The target is a DUF4160 domain-containing protein from Bacteroidota.

Target sequence: MPKLYEYFGLIFLFYSDDHDPMHLHVRHGDREGIVMLIIVEGNLVELRWRAKRGAAMLNEKEQREAEAFVRAMKSDIVAKWTAFYVEHKRIKPERITRRIK

Starting nanobody, the first reference, numbered straight along the chain: EVQLVESGGGLVQAGGSLRLSCAASGRTSDIFVIGWFRQAPGKERTFVARIRWNDGSTYYADSVKGRFTISRDNAKNTVYLQMNSLKPEDTAIYYCAAFVFDPYGHFSRYWGQGTQVTVSS

A model of the two together, with the target as the first chain:
Amino acid sequence: MPKLYEYFGLIFLFYSDDHDPMHLHVRHGDREGIVMLIIVEGNLVELRWRAKRGAAMLNEKEQREAEAFVRAMKSDIVAKWTAFYVEHKRIKPERITRRIK
Amino acid sequence: EVQLVESGGGLVQAGGSLRLSCAASGRTSDIFVIGWFRQAPGKERTFVARIRWNDGSTYYADSVKGRFTISRDNAKNTVYLQMNSLKPEDTAIYYCAAFVFDPYGHFSRYWGQGTQVTVSS
């Protein structure tokens, strides 16, 4: 799974399976959740969480922070997804050191 | 579901040109990207070029950059690959693929049947 971002303890990853829907794994310590990006006609219309089997879910604050990050970074996430799954390029992880309000 | 039909392949001498077409039909409104891929004998299928449906932005593999141009006819749901300055190493079956997000955001991938391009020296 390629790492996409590190953001104040949150780690965002793609699955490596080229058949998966667009999902991000989001980790903080031993906690992990899966967020599905629902994109219709290029617009992010909804975020949905799923539990990761064998891991404790992210707490409510971590989910809100992750959602805010995903909404702010939507265009870059889609670009990274396209690069990885369509263009077969390696993804360089980014460390984000500024808070997203 | 999306159906894709490639055409325009054939035999051409090195230095020549060909234009491939990929006609998309079915639920084409959900297309995110159409791309071209190629598979040489005994090799894996590799990326060639893609065009993003909503804004027309393009991207090319390094091996074809400057020689190939991907484009779209907005009126016909058709994507083209203009291949110039062809080399024997461009010989392959060329496939188009549609990358689709349905109204619920689920990703699907559809392939055409392929069209043969043969470049003779």

Every structure and every binding outcome here is a computed estimate, and only experiments could confirm it.

## Variant 1: F32W, F107L

Two mutations come together, F32W in CDR1 and F107L in CDR3, and the variant is less likely to bind than the reference, by the model. In the reference, F32 sits against V78 and W81 on a helix of the target, and F107 also rests on W81. The variant has no reliably predicted pose, so its new contacts cannot be read. One possible reason is that leucine, lacking an aromatic ring, covers the target's W81 less well than phenylalanine. The two mutations are not separated, and neither is kept.

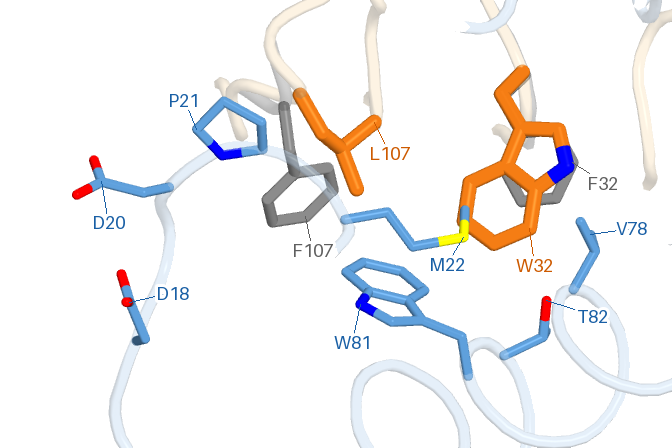
Close-up of F32W and F107L, with the old side chains gray, the new ones orange and the target's residues, including V78 and W81, blue. Dashes in these pictures mark polar contacts in a single prediction; the text goes by what most predictions agree on, which may be fewer bonds.

## Variant 2: D102V

D102V, a single mutation in CDR3, is expected to hurt. D102 makes only slight contact with I39 and V40, two strand residues of the target. Valine is hydrophobic and might seem the better neighbor for them, yet the prediction goes the other way, and the variant's pose is too uncertain to show why. The contacts do not explain this result. The reference keeps D102.

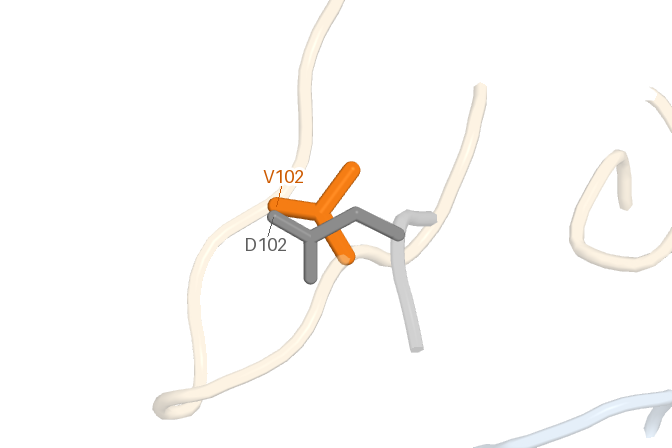
Close-up of D102V, where no target residue is close enough to be drawn.

## Variant 3: R50H, F101M

R50H in CDR2 and F101M in CDR3 are made together, and the pair is inferior to the reference by the score. R50 lies against the target's V86 and forms a salt bridge with its E87, near the end of the helix. F101 is in contact with the target's M22 and W81. No dependable pose comes with the variant. Histidine is mostly uncharged at neutral pH, so a weaker attraction to E87 may be part of the cost, but F101M could contribute as much. The reference is unchanged.

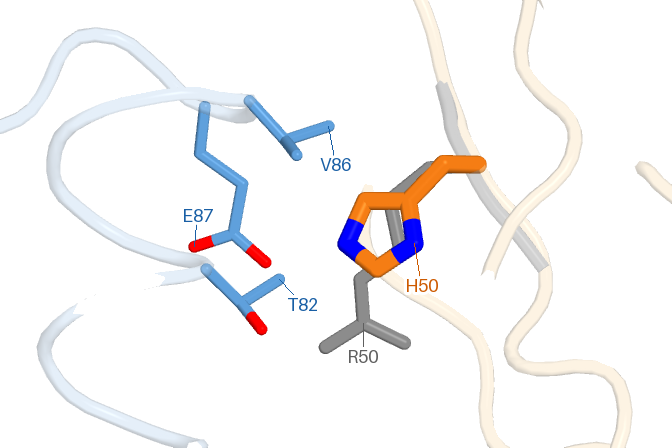
Close-up of R50H, with the variant laid onto the earlier design's pose, near the target's T82, V86 and E87.

## Variant 4: H106R

H106R changes one CDR3 residue, and the variant is far more likely to bind than the reference, by the model. H106 only grazes the target's P21, whereas R106 settles against H19 in the same loop. Next door, the backbone of F107 gains hydrogen bonds with H19 and D20. The target's loop is rich in acid, with D17, D18 and D20, so the positive charge of arginine probably suits it. H106R is carried forward, and the reference now has R106.

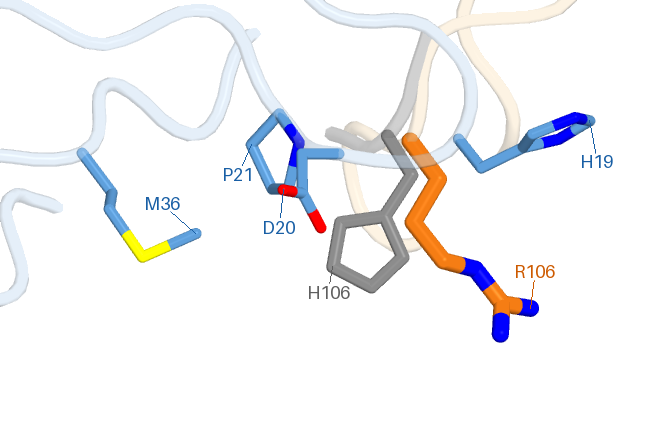
Close-up of H106R near the target's H19, D20 and P21.

## Variant 5: F99W, F107N

Both mutations, F99W and F107N, lie in CDR3, and together they are expected to hurt. F99 touches the target's V86, and W99 reaches W81 as well. F107 had contacts with D18 and W81 and backbone hydrogen bonds with H19 and D20, while N107 holds none of these. The whole pose shifts: F32 gains M22, F101 exchanges W81 for V78 and I39, and F37 loses H88. With gains and losses mixed, the contacts do not show which mutation is to blame. Neither is kept.

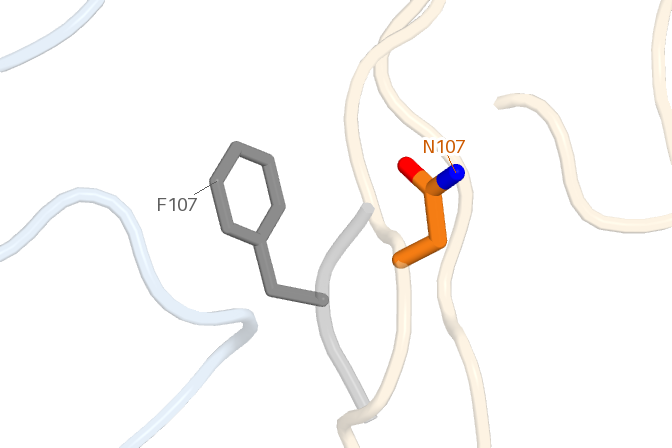
Close-up of F107N, with the old binder laid onto the new pose and no target residue close enough to be drawn.

## Variant 6: Y59H, F101L

Y59H in CDR2 is paired with F101L in CDR3, and this variant is inferior to the reference by a wide margin, by the score. Y59 rests on the target's E87 and K89, at the end of the helix and just beyond it. F101 covers M22 and W81. The variant's pose is not predicted with confidence. Leucine keeps the hydrophobic character at 101 but loses the ring, which may leave the target's W81 less well matched. The pair does not show how the loss is shared, and the reference stands.

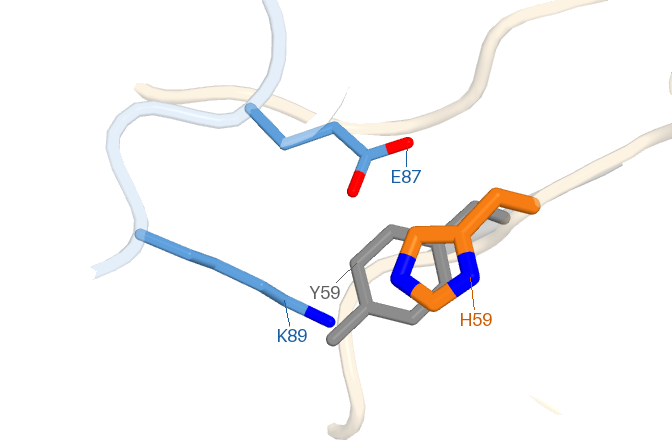
Close-up of Y59H near the target's E87 and K89.

## Variant 7: Y59P, F99S

Here Y59P in CDR2 joins F99S in CDR3, and the variant is much less likely to bind, by the model. Y59 had contact with the target's E87 and K89, and F99 with its V86. No trustworthy pose replaces them. Serine is small and polar, so it probably offers the hydrophobic V86 very little, while proline brings neither the ring nor the hydroxyl of tyrosine. Either mutation could be responsible. Y59 and F99 both stay.

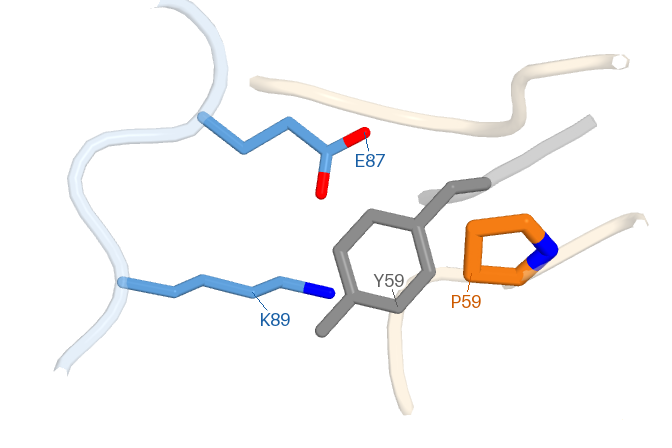
Close-up of Y59P near the target's E87 and K89.

## Variant 8: F32L, R106N

F32L in CDR1 and R106N in CDR3 are tested as a pair, which is expected to hurt badly. F32 lies on the target's V78 and W81, and R106 lies on H19. The new pose is unreliable, so the fate of these contacts is unknown. Asparagine has no charge, and losing the positive group beside the acidic loop is a likely part of the cost. The share due to F32L cannot be told from this variant alone. The reference keeps F32 and R106.

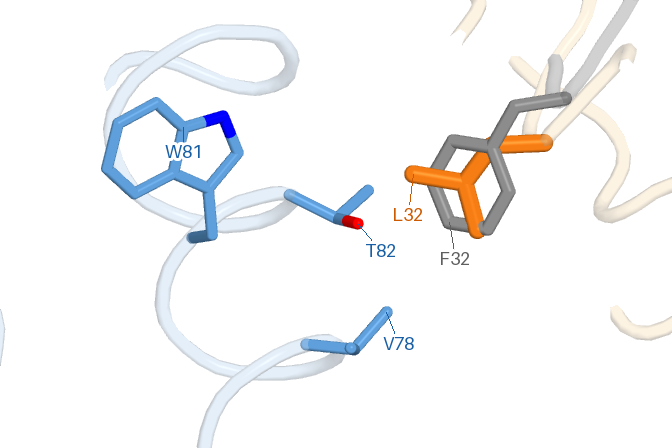
Close-up of F32L near the target's V78, W81 and T82.

## Variant 9: R106N, F107Q

R106N returns, now beside F107Q, and the variant is far inferior to the reference by the score. These neighbors in CDR3 both face the target's loop: R106 touches H19, while F107 meets D18 and W81 and has backbone hydrogen bonds with H19 and D20. The model gives no firm pose for the variant. As before, the missing positive charge is a plausible cause, but F107Q also swaps a large hydrophobic ring for a polar chain. The two effects remain entangled, and neither mutation is kept.

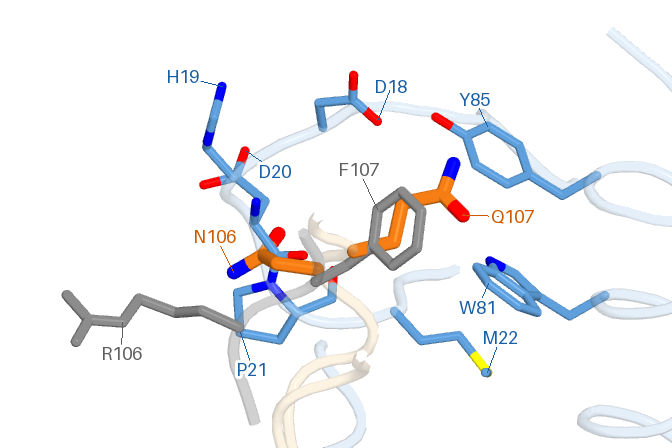
Close-up of R106N and F107Q, with the variant laid onto the earlier design's pose, near the target's D18, H19, D20 and W81.

## Variant 10: F99L, D102K

In CDR3, F99L is combined with D102K, and the variant is far less likely to bind than the reference, by the model. F99 sits on the target's V86, while D102 only brushes I39 and V40. Once more the pose is too uncertain to read. D102K reverses a charge and F99L removes a ring, and either change might matter. D102V on its own was also predicted to hurt, which hints that position 102 is sensitive, though its few contacts do not say why. The reference is unchanged.

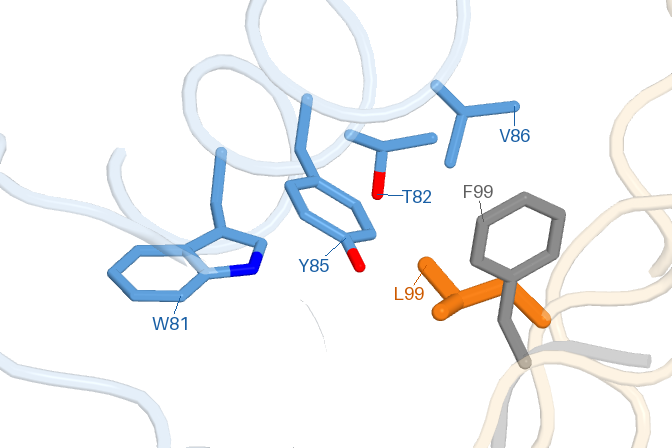
Close-up of F99L near the target's W81, T82, Y85 and V86.

## Variant 11: R52N, Y59H

Two CDR2 mutations, R52N and Y59H, leave the variant about level with the reference by the score. Residue 52 has no lasting contact with the target before or after. H59 stays against E87 and K89, as Y59 did, and adds a hydrogen bond to K89. Histidine is also a ring that can form hydrogen bonds, which may be why it can stand in for tyrosine. This makes Y59H a less likely culprit in its earlier pairing with F101L, without proving the point. With no gain, neither mutation is carried forward.

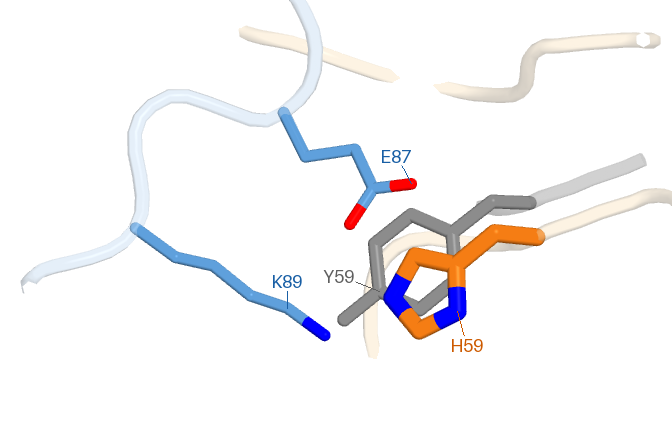
Close-up of Y59H near the target's E87 and K89.

## Variant 12: P103I, G105F

P103I and G105F, both in CDR3, come out neutral: the variant is about as likely to bind as the reference, by the model. P103 brushes the target's V40, and I103 loses even that. G105 makes light contact with a broad patch from D20 to V40, while F105 presses on the strand residues I38 and V40. Elsewhere, F32 lets go of W81. The added hydrophobic contact at the strand may be offset by that loss. The reference keeps P103 and G105.

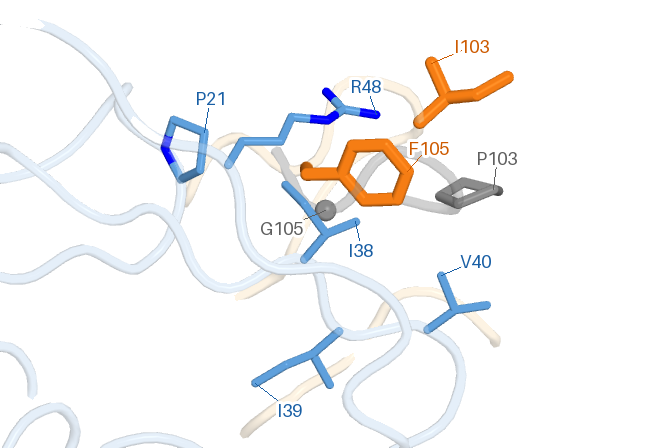
Close-up of P103I and G105F near the target's P21, I38, I39 and V40.

## Variant 13: F32L

F32L is now tried alone, and it is expected to hurt badly. This isolates the mutation: in this reference, F32L is enough for a large predicted loss without R106N. F32 rests on the target's V78 and W81, and the variant gives no dependable pose to compare. Leucine is still hydrophobic, so a loss of greasy character is not the answer, and the contacts do not explain the size of the drop. F32 stays.

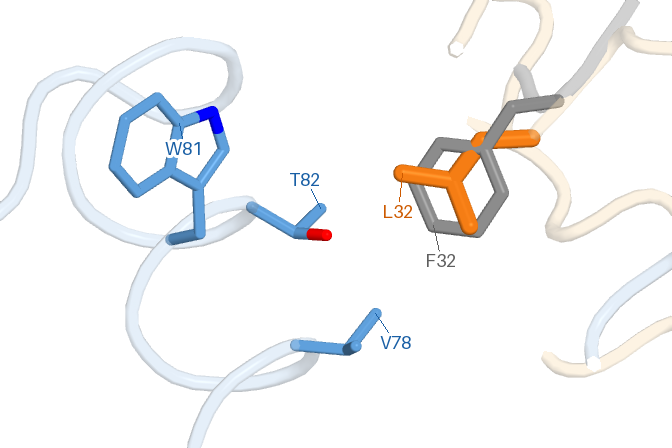
Close-up of F32L near the target's V78, W81 and T82.

## Variant 14: R52M, F107N

R52M in CDR2 and F107N in CDR3 make a variant that is superior to the reference by the score. M52 just touches the target's T82, where R52 touched nothing. N107 has only light contact with H19 and P21, in place of F107's contacts with D18 and W81 and its two backbone hydrogen bonds. Elsewhere, F99 gains W81, F101 moves from W81 to I39, P103 reaches I38, and R109 loses its salt bridge with D18. F99's new hold on W81 may help make up for what is lost. Which mutation helps is not isolated. Both are carried forward.

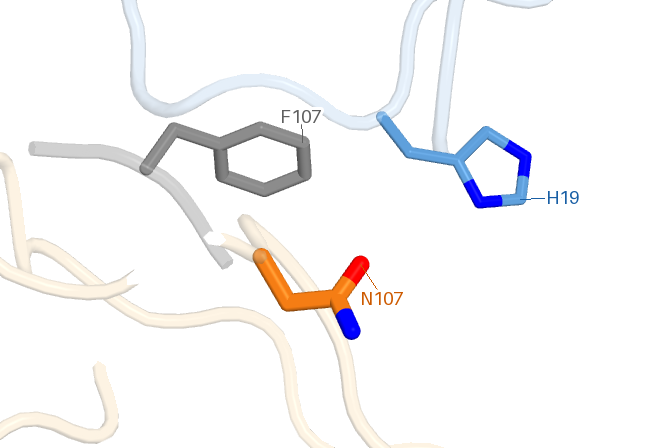
Close-up of F107N, with the old binder laid onto the new pose, near the target's H19.

## Variant 15: N107F, S108Q

N107F restores the earlier phenylalanine and S108Q alters its neighbor, and together they are less likely to bind than the reference, by the model. F107 gains the target's W81 and Y85. S108 had a backbone hydrogen bond with H19, a side-chain hydrogen bond to the backbone of H19, and contact with W81, whereas Q108 holds nothing steadily. Y59 gains a hydrogen bond to K89, but F32 and F99 both leave W81, and F101 leaves I39. The thinner cover from those other residues on W81 may outweigh what F107 adds. The reference keeps N107 and S108.

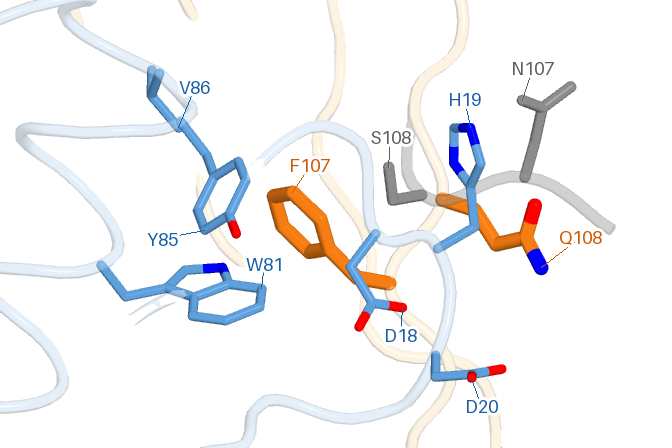
Close-up of N107F and S108Q, with the old binder laid onto the new pose, near the target's D18, H19, W81 and Y85.

## Variant 16: P103S, S108H

P103S and S108H, again both in CDR3, are expected to help. Locally the contacts become lighter: S103 grazes the target's V40 where P103 pressed on I38, and H108 only skims H19, without the hydrogen bonds of S108. Farther away, Y59 gains a hydrogen bond to K89, and F101 trades I39 for W81. F37 loses V86, F99 loses W81, and the binder's D30 now lies close to the target's E41, a pairing of like charges. The contacts do not clearly explain the gain. Both mutations join the reference.

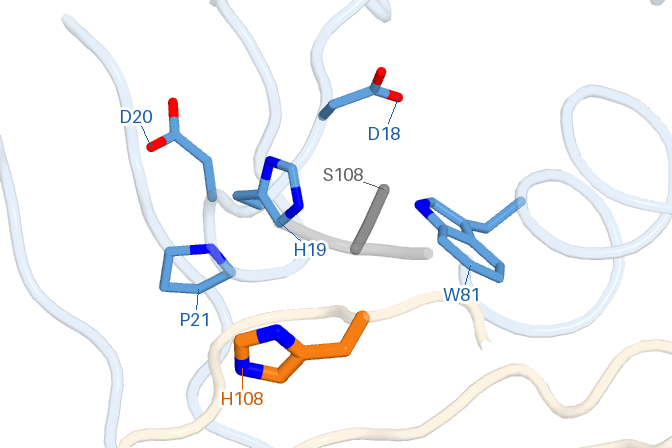
Close-up of S108H near the target's D18, H19, P21 and W81.

## Variant 17: D30E, F32L

D30E and F32L, two CDR1 mutations, give a variant that is superior to the reference by the score. D30 sat near the target's E41, acid beside acid, while E30 has no lasting contact, and S29 now forms a hydrogen bond to E41. L32 keeps the V78 and W81 contacts of F32. F99 gains W81, while Y59 loses its hydrogen bond to K89 and N107 loses W81. Moving one negative charge away from another is a likely benefit. F32L looked very costly alone, so its effect seems to depend on its surroundings, though whether D30E or the earlier changes make the difference is unknown. Both are carried forward.

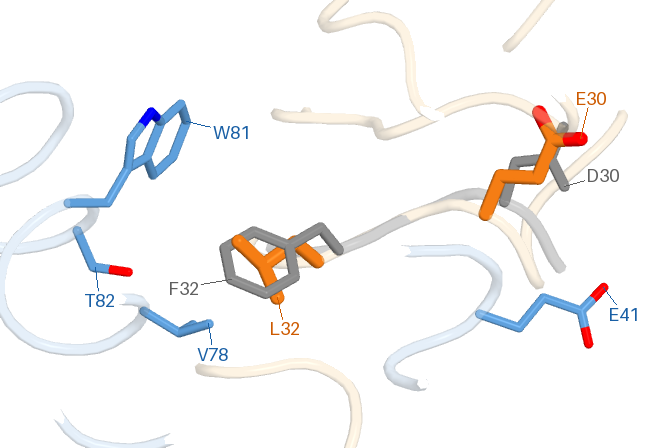
Close-up of D30E and F32L near the target's E41, V78 and W81.

## Variant 18: D55S, N107F

D55S in CDR2 and N107F in CDR3 leave the prediction much where it was, with the variant about as likely to bind as the reference, by the model. Residue 55 has no lasting contact in either form. N107 has a backbone hydrogen bond with the target's D20. F107 keeps that bond, adds another with H19, and covers D18 and W81. V33 gains V86, R50 gains T82, and R106 gains H19. So many extra contacts without a predicted benefit are a reminder that counting contacts is not enough. Neither mutation is kept.

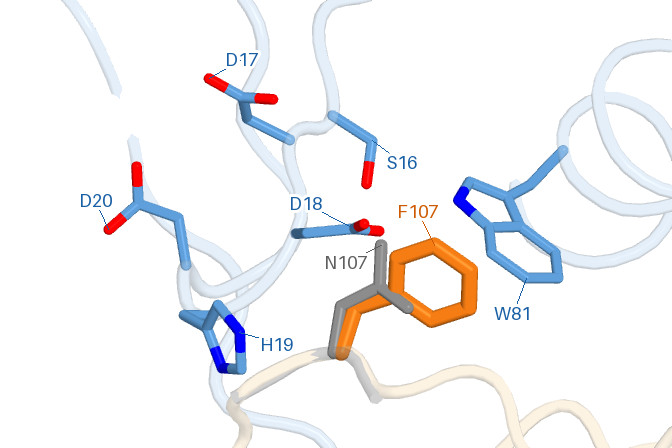
Close-up of N107F near the target's D18, H19, D20 and W81.

## The final design

The best design is therefore the reference set by variant 17. It carries D30E, F32L, R52M, P103S, H106R, F107N and S108H, and it is far more likely to bind than the starting nanobody, by the model.

Final nanobody: EVQLVESGGGLVQAGGSLRLSCAASGRTSEILVIGWFRQAPGKERTFVARIMWNDGSTYYADSVKGRFTISRDNAKNTVYLQMNSLKPEDTAIYYCAAFVFDSYGRNHRYWGQGTQVTVSS

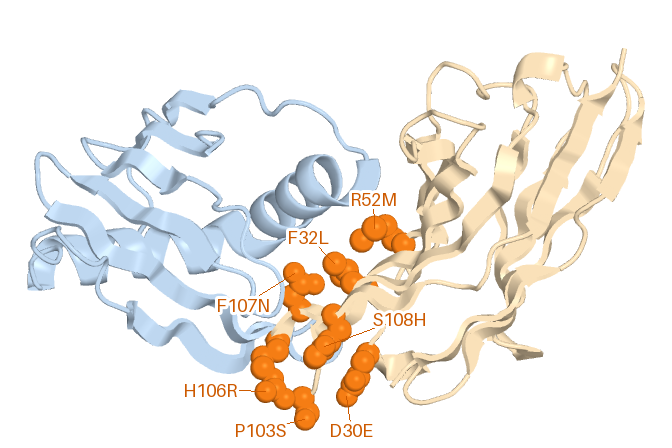
The whole final complex, with the target pale blue, the binder pale orange, and the side chains that differ from the start shown as orange spheres.

## What this target wants from a binder

The predictions favor a hydrophobic center against the target's helix. F99 and F101 cover W81, V86 and M22, and every replacement tried at either position came with a predicted loss. Those replacements were always paired with another mutation, so the case for keeping both rings is strong but not isolated. Position 32 also needs a hydrophobic side chain on V78 and W81. Leucine works there in the final design, but was predicted to be very costly in an earlier one.

At the end of the helix, the predictions favor a positive charge at position 50, where R50 pairs with E87, though R50H was tested only alongside F101M. Position 59 suits a ring that can lie on E87 and K89. Tyrosine does this, and histidine seems an acceptable substitute.

The acidic loop favors arginine at position 106. H106R alone brought a large predicted gain, and both variants with R106N fell sharply, though each had a second mutation. R109 can add a salt bridge with D18, but one variant improved while lacking it.

Some positions look more forgiving. Both asparagine and phenylalanine can serve at 107, depending on what surrounds them. Changes at 52, 55, 103 and 105 appeared in variants that held level or improved, but never alone. At 108, histidine came with a gain and glutamine with a loss, each beside another mutation.

The predictions advise against placing an acid close to E41, giving up the positive charge at 106, or putting a small polar residue at 99. They also favor leaving D102 alone, even though its contacts do not reveal why.